The target is a response regulator from Azospirillum.

Target sequence: MERAVPPSVHIIIAEDEALAVMALQEALERAGYRVTVTHNGLRALDAERHDPADVLLTDLCMPQLGGAELIRQIRARRPGLPVVVMTGSPPPGGKDELQAQDPGQMEILIKPLDPANVVRTITTILTISS

Starting minibinder sequence: SEEERRLVREAYRLQREIVEEGKKVKEENRRLRGKMSEKDLEEVEEIVRKLANRVEELDDEIENPALREAIIRELREALREFRELLEIIRRARQ

Predicted complex (target, then binder):
């Protein structure tokens, strides 16, 4: 099937677990999204600077730069950027600990993730944020 | 390739299954205040053995060496964590 609607919606994934990244990339690409994969927060920050994202999909626990700090730095440049957080343990204060009063949409998904649910969450967050 | 995409989907599903079974065991042990019976533990070990067999079957299916390494290492790590949980539970019962 050929897509006739460029530019494609761009998702940056920041996730250090290789199998999870591969599964998420496969599912998001099948849904028609353009995906950039990064394995730590510093690489995600750099990738977003060079090729802006429409959604950040990030783990919280990563080497180099953790997900909370990644969100903070990216939203300093891109206020309101929609974020989907993947975590094994939600933060005690929930979304509020991560939002830092930014107006952007945020959803928290609990690992282990169903890739189909991630796709649905991203599609919903994009609809609300547009 | 489509076959590699299928293997990734299957591998991730297996990883989730391993993690979820471990969570169930941890929660059941907590509910029983550390007093899981020997029969309960033997049933869990059978589950672990079946999951381990599925990991080895998947290892045999993956032809691309780099993909096999990435996938199988993570699956074996998940199994190792589950086995470590069982060892902790067994020791605490003694």
């Amino acid at each position: 099937m050929e897509r006739a609607v460029p530019p494609s919606v761009h998702i940056i994934i920041a996730e250090d677990e290789a199998l999870a990244v591969m599964a998420l990339q496969e599912a998001l690409e099948r849904a028609g999204y353009r995906v950039t994969v990064t394995h730590n927060g510093l690489r995600a920050l750099d990738a977003e600077r060079h090729d802006p994202a429409d959604v950040l999909l990030t783990d919280l626990c990563m080497p180099q730069l953790g997900g909370a700090e990644l969100i903070r730095q990216i939203r300093a440049r891109r206020p309101g950027l929609p974020v989907v957080v993947m975590t094994g343990s939600p933060p005690p204060g929930g979304k509020d600990e991560l939002q830092a009063q930014d107006p952007g949409q945020m959803e928290i998904l609990i690992k282990p993730l169903d890739p189909a649910n991630v796709v649905r969450t991203i599609t919903t967050i994009l609809t609300i944020s547009s | 390739s489509e076959e590699e995409r299928r293997l990734v989907r299957e591998a991730y599903r297996l990883q989730r299954e391993i993690v979820e079974e471990g969570k169930k065991v941890k929660e059941e042990n907590r509910r029983l205040r550390g007093k899981m019976s020997e029969k309960d533990l033997e049933e869990v070990e059978e589950i672990v053995r079946k999951l381990a067999n599925r990991v080895e079957e998947l290892d045999d299916e993956i032809e691309n060496p780099a993909l096999r390494e990435a996938i199988i290492r993570e699956l074996r790590e998940a199994l190792r964590e589950f086995r470590e949980l069982l060892e902790i539970i067994r020791r605490a019962r003694q």

All structures and mutation effects described here come from computation, and none has been measured by experiment.

## Mutant 1: Ala11Gly

Problem: Does the binder mutation Ala11Gly make it less sticky toward the target?

Solution: Yes, it is predicted to be far less sticky than the starting design, which remains the reference, meaning the best design so far. Ala11, on the binder's first helix, rests against target Leu19. Glycine removes that methyl group and makes the helix more flexible, either of which could explain why no reliable complex emerges.

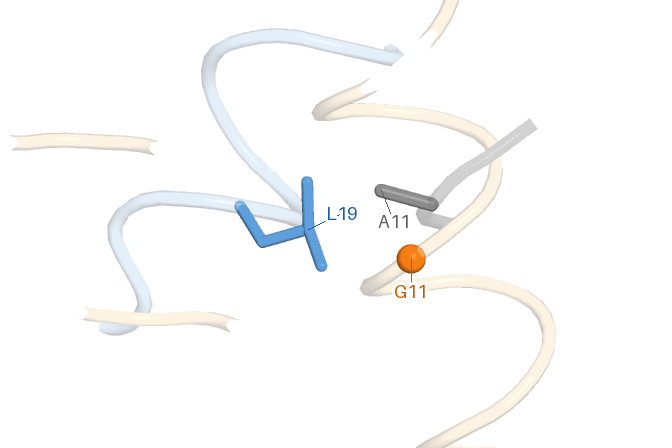
Ala11Gly overlaid on the reference pose beside target Leu19, with the old side chain gray, the new residue orange and the target blue. Dashes in these pictures mark polar contacts in a single prediction; the text goes by what most predictions agree on, which may be fewer bonds.

## Mutant 2: Arg16Pro

Problem: After Arg16Pro, does binding go down?

Solution: Yes, predicted binding falls steeply. Binder Arg16, on helix 1, lies along the target loop residues Pro112, Leu113 and Asp114. The mutant has no dependable placement, probably because proline both removes the long side chain and disrupts the helix's backbone hydrogen bonding.

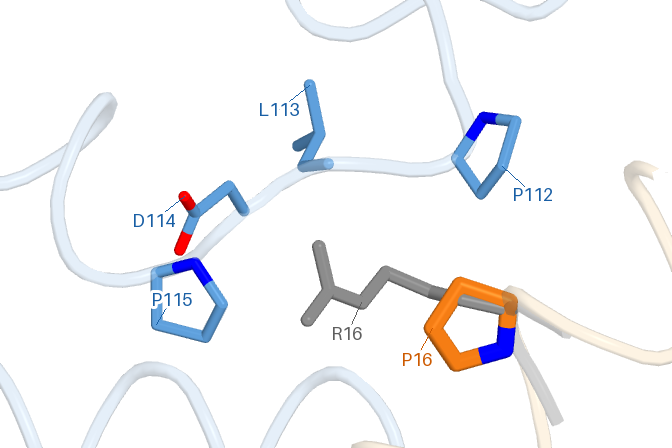
Arg16Pro overlaid on the reference pose, with target Pro112, Leu113, Asp114 and Pro115.

## Mutant 3: Leu51Tyr, Ala70Val, Phe82Leu

Problem: What is the call on Leu51Tyr, Ala70Val and Phe82Leu together: keep, cut or indifferent?

Solution: Keep; predicted binding improves, and this becomes the reference. On binder helix 3, Ala70 only grazes target Met22, whereas the larger valine settles against it. Positions 51 (helix 2) and 82 (helix 3) make no lasting target contact before or after. The added hydrophobic contact is a plausible cause, but the three mutations are not tested separately.

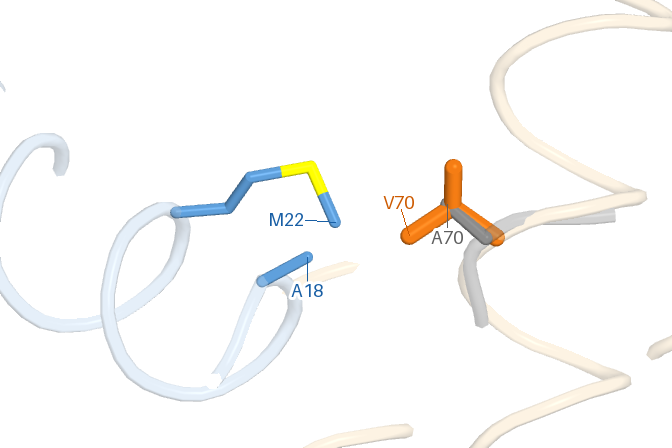
Ala70Val with target Ala18 and Met22.

## Mutant 4: Ala11Gly

Problem: On this reference, does Ala11Gly make the binder less sticky?

Solution: Yes, much less sticky in the prediction. Binder Ala11 still touches target Leu19, and glycine again leaves the docking uncertain. The three mutations carried forward do not appear to compensate.

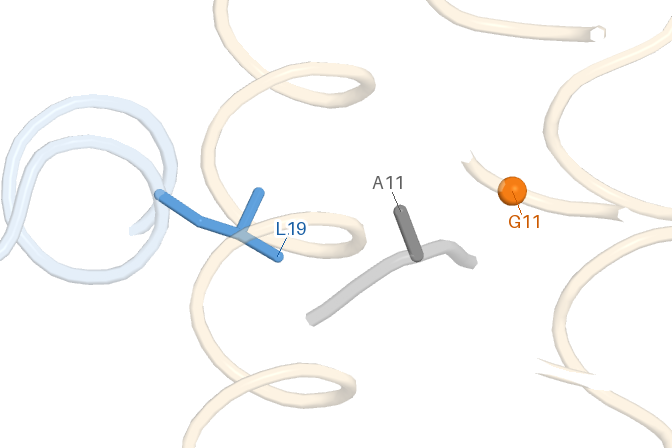
Ala11Gly superimposed on the reference pose, with target Leu19.

## Mutant 5: Val70Tyr

Problem: Does binding drop after Val70Tyr?

Solution: Yes, computed binding drops sharply. Binder Val70 sits against target Met22, while the tyrosine mutant finds no convincing fit. Alanine and valine are both accommodated, so the space probably suits a small side chain and cannot take an aromatic ring.

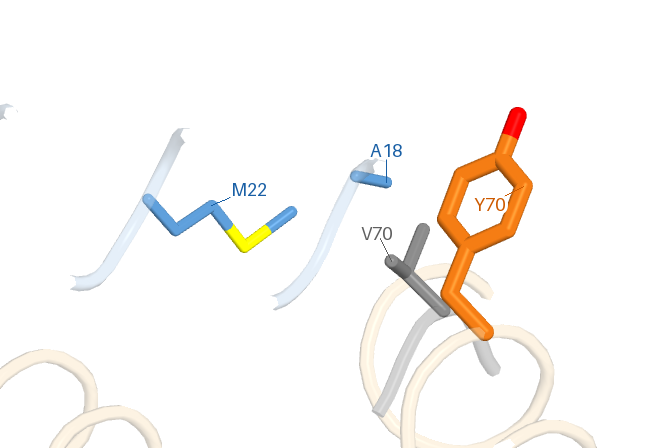
Val70Tyr with target Ala18 and Met22.

## Mutant 6: Ile71Arg

Problem: Keep, cut or indifferent for Ile71Arg?

Solution: Cut; modelled binding is far worse, and the binder's position becomes unclear. Ile71, on binder helix 3, only brushes target Leu19 and Met22, so lost contact hardly explains the result. Arginine may instead force a long, charged side chain into hydrophobic surroundings.

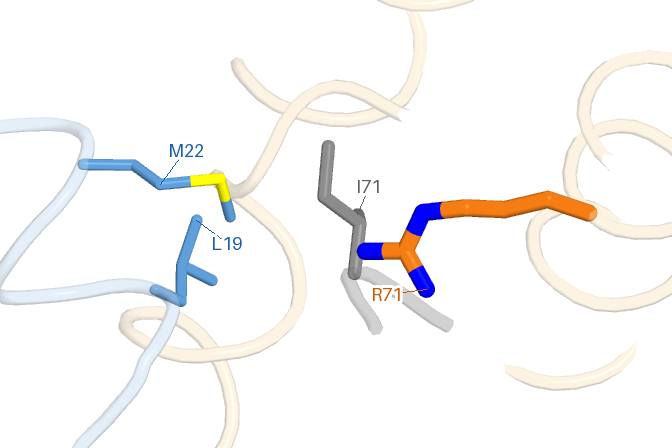
Ile71Arg overlaid on the reference pose, with target Leu19 and Met22.

## Mutant 7: Tyr12Phe

Problem: With Tyr12Phe, does the binder become less sticky?

Solution: Yes, it is expected to be far less sticky. Binder Tyr12, on helix 1, contacts target Leu19, Ala20, Ala23, Leu113 and Pro115, and hydrogen-bonds to the Leu113 backbone. Phenylalanine lacks only the hydroxyl, yet gives no trustworthy complex. This suggests that the hydrogen bond anchors the ring between the target's helix and loop.

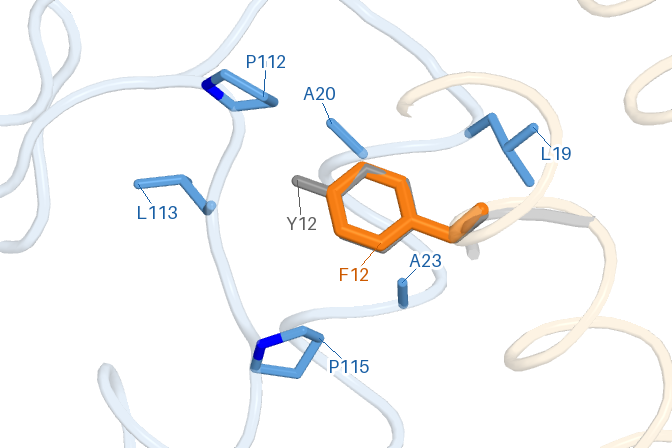
Tyr12Phe with target Leu19, Ala20, Ala23, Pro112, Leu113 and Pro115.

## Mutant 8: Arg9Lys, Tyr12Trp, Glu20Val

Problem: After Arg9Lys, Tyr12Trp and Glu20Val, does binding go down?

Solution: Yes, predicted binding goes far down, with no clear docking. All three sit on binder helix 1, where Arg9 forms a salt bridge with target Glu26, Tyr12 bonds to target Leu113, and Glu20 touches target Pro112. Tryptophan, bulkier and lacking the hydroxyl, is a reasonable suspect, but its effect is not isolated.

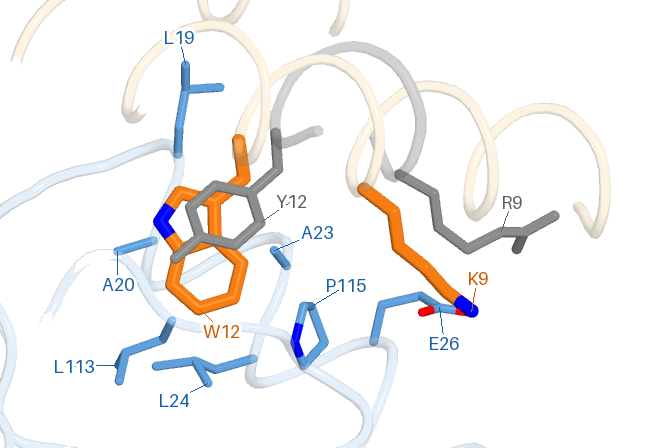
Tyr12Trp and Arg9Lys with target residues including Leu19, Ala23, Glu26 and Leu113.

## Mutant 9: Leu75Trp

Problem: What is the call on Leu75Trp: keep, cut or indifferent?

Solution: Cut; computed binding worsens greatly, and no secure arrangement appears. In the reference, Leu75 on binder helix 3 just skims target Leu19. Tryptophan may crowd that residue or disturb the packing of the binder's own helices, so a light contact need not mean spare room.

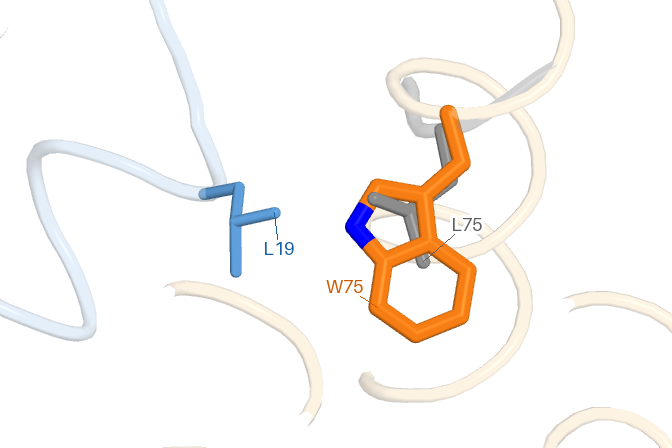
Leu75Trp superimposed on the reference pose, with target Leu19.

## Mutant 10: Arg5Asp

Problem: Is the binder less sticky with Arg5Asp?

Solution: Yes, far less sticky by prediction, with its placement unresolved. Arg5, early in binder helix 1, lies against target Glu26. Aspartate is shorter and reverses the charge, probably turning attraction into repulsion.

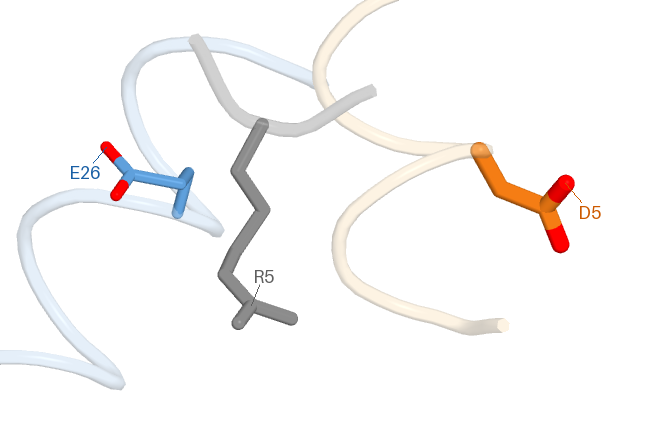
Arg5Asp overlaid on the reference pose, with target Glu26.

## Mutant 11: Val8Ile, Ala11Val, Lys23Glu

Problem: Does binding fall with Val8Ile, Ala11Val and Lys23Glu?

Solution: Yes, modelled binding falls a long way, leaving no credible complex. Along binder helix 1, Val8 meets target Met22 and Ala23, Ala11 meets target Leu19, and Lys23 hydrogen-bonds to the backbone of target Lys111. The larger hydrophobic residues may overfill their spaces, and glutamate cannot donate lysine's hydrogen bond. Any of these could be responsible.

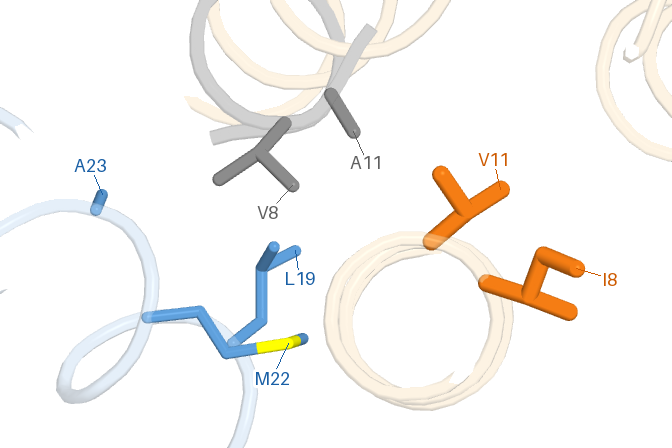
Val8Ile and Ala11Val overlaid on the reference pose, with target Leu19, Met22 and Ala23.

## Mutant 12: Arg9His, Arg16Lys, Leu67Phe

Problem: Keep, cut or indifferent for Arg9His, Arg16Lys and Leu67Phe?

Solution: Cut; predicted binding is much worse, and the docking is unreliable. In the reference, binder Arg9 pairs with target Glu26, Arg16 hydrogen-bonds to the backbone of target Leu113, and Leu67 on helix 3 touches target Met22. Histidine is mostly neutral, lysine offers fewer hydrogen bond donors, and phenylalanine is bulkier. Their separate costs are unknown.

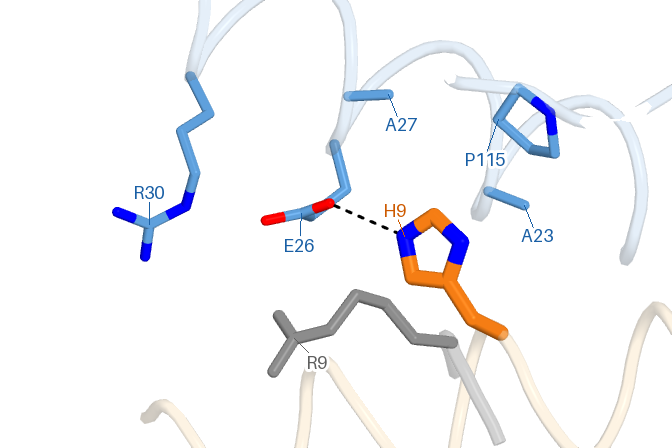
Arg9His with target Ala23, Glu26, Ala27, Arg30 and Pro115.

## Mutant 13: Glu20Leu

Problem: With Glu20Leu, does the binder become less sticky?

Solution: No, it is predicted to be stickier and becomes the reference. Both side chains reach from binder helix 1 to target Pro112, but leucine probably suits that nonpolar ring better than a charged carboxylate does. The gain comes even though binder Val70 loses its packing against target Met22, as does binder Glu74 against target Ala18.

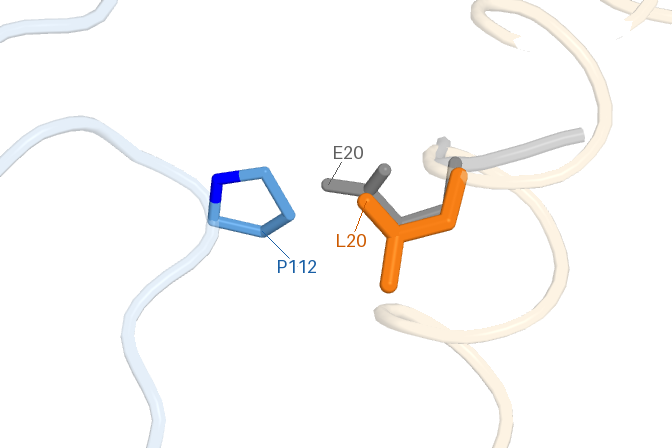
Glu20Leu with target Pro112.

## Mutant 14: Ala11Gly

Problem: With binder Leu20 in place, does binding go down after Ala11Gly?

Solution: Yes, computed binding again drops steeply. Without the binder methyl group that meets target Leu19, no well-defined complex appears. Leu20, farther along the same helix, seems unable to replace the packing or rigidity that alanine supplies.

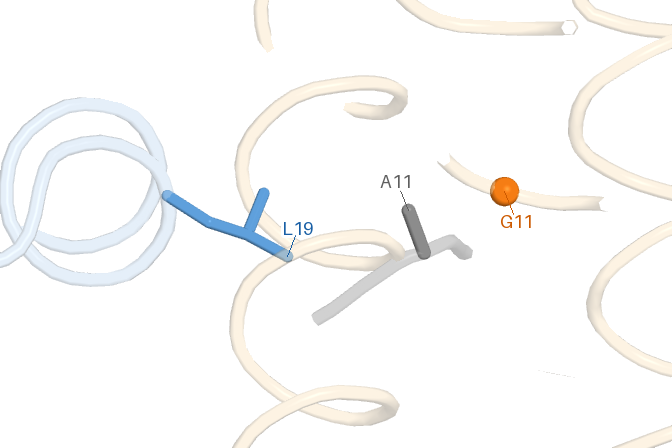
Ala11Gly laid over the reference pose, with target Leu19.

## Mutant 15: Glu4Asp

Problem: What is the call on Glu4Asp: keep, cut or indifferent?

Solution: Keep; predicted binding improves, giving a new reference. The mutation shortens an acidic side chain near the start of binder helix 1, and neither version holds a target contact. Elsewhere, binder Val70 regains its contact with target Met22. A subtle shift in the binder is possible, but contacts at position 4 do not explain the gain.

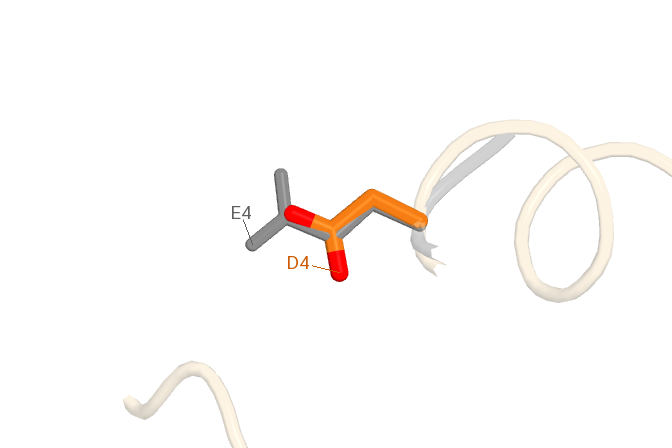
Glu4Asp, with no target residue near enough to be drawn.

## Mutant 16: Gln15Trp

Problem: Does Gln15Trp make the binder less sticky?

Solution: No, it is about equally sticky in the model, so the reference keeps Gln15. On binder helix 1, glutamine touches target Leu19, while tryptophan reaches both Leu19 and target Pro112. However, binder Ala11 loses its contact with Leu19, and Glu74 on binder helix 3 loses its hydrogen bonds to the backbone of target Ala18 and Leu19. Gains and losses appear to cancel.

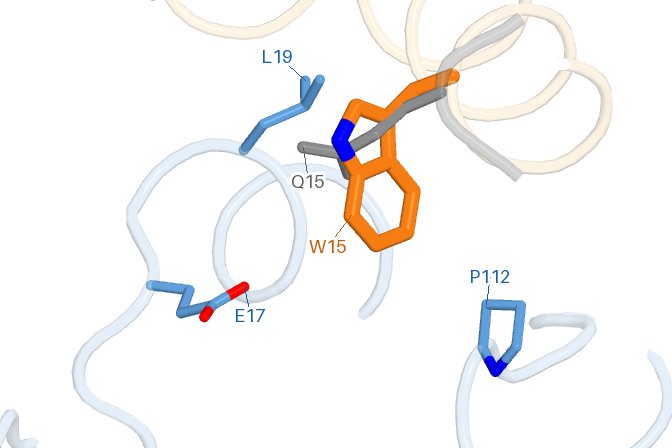
Gln15Trp with target Glu17, Leu19 and Pro112.

## Mutant 17: Leu67Ser

Problem: After Leu67Ser, does binding decline?

Solution: Yes, predicted binding declines sharply, and the binder cannot be placed with confidence. Its Leu67 lies against target Met22, and small, polar serine probably leaves that greasy side chain uncovered.

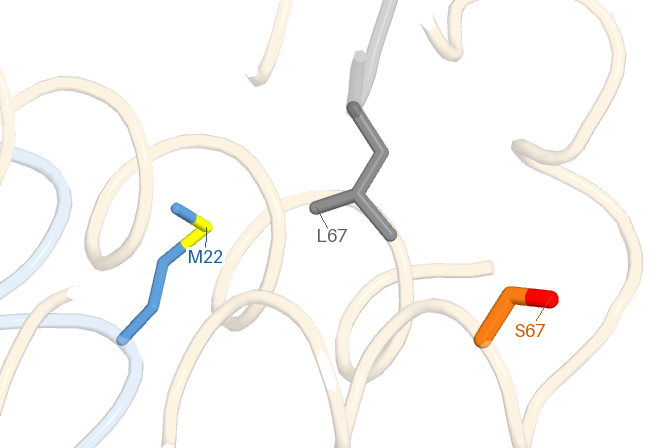
Leu67Ser overlaid on the reference pose, with target Met22.

## Mutant 18: Leu67Asn

Problem: Keep, cut or indifferent for Leu67Asn?

Solution: Cut; modelled binding is far worse, with no settled fit. Asparagine is closer to leucine in size than serine is, but it is also polar. Together, the two mutants suggest that the contact with target Met22 needs hydrophobic character as well as reach.

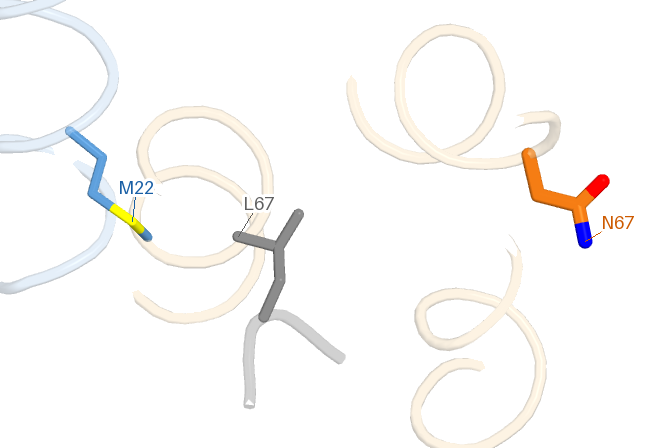
Leu67Asn superimposed on the reference pose, with target Met22.

## Mutant 19: Ala11Gly, Leu20Lys, Leu67Ile

Problem: With Ala11Gly, Leu20Lys and Leu67Ile, does the binder become less sticky?

Solution: Yes, it is predicted to be far less sticky, and its docking is doubtful. The replaced binder residues contact target Leu19, Pro112 and Met22, respectively. Ala11Gly alone is very damaging on earlier references, so this mutant says little about the other two mutations.

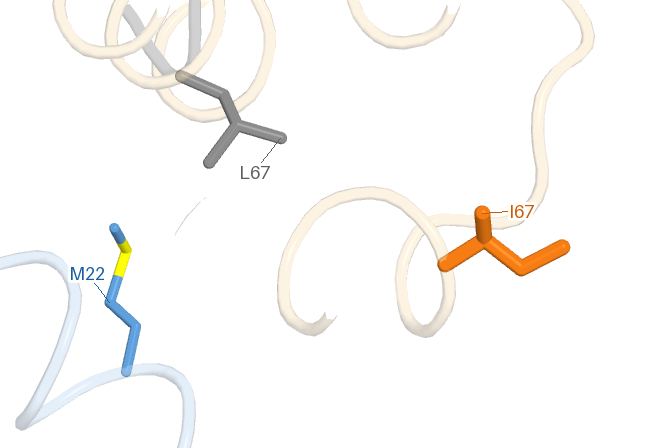
Leu67Ile overlaid on the reference pose, with target Met22.

## The resulting design

The best design overall is mutant 15, which carries Glu4Asp, Glu20Leu, Leu51Tyr, Ala70Val and Phe82Leu. Its interface is modelled with confidence, and its predicted binding is far better than that of the starting design.

Final sequence: SEEDRRLVREAYRLQREIVLEGKKVKEENRRLRGKMSEKDLEEVEEIVRKYANRVEELDDEIENPALREVIIRELREALRELRELLEIIRRARQ

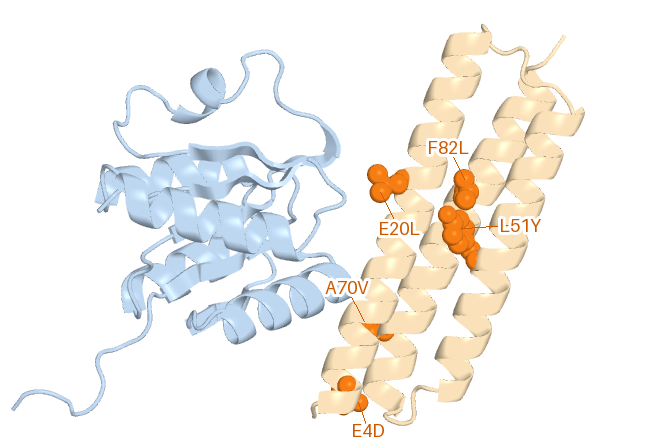
The final complex, with the target pale blue, the binder pale orange and the side chains that differ from the start as orange spheres.

## What this target wants

The predictions favor a binder whose first and third helices fit closely around target Leu19 and Met22. On helix 1, this means Tyr12 with its hydroxyl, a small alanine at 11, and Val8 and Gln15 alongside. On helix 3, it means a hydrophobic leucine at 67, a compact residue such as valine at 70, and Glu74 bonding to the backbone of target Ala18 and Leu19.

At the target loop, the favored design covers Pro112 with the binder's nonpolar Val19 and Leu20, while its Arg16 and Lys23 hydrogen-bond to the loop backbone. At the other end, the binder's positive Arg5 and Arg9 face target Glu26.

In the binder, the predictions disfavor glycine at 11, proline at 16, phenylalanine at 12, aspartate at 5, small polar residues at 67, arginine at 71, and large aromatic rings at 70 or 75.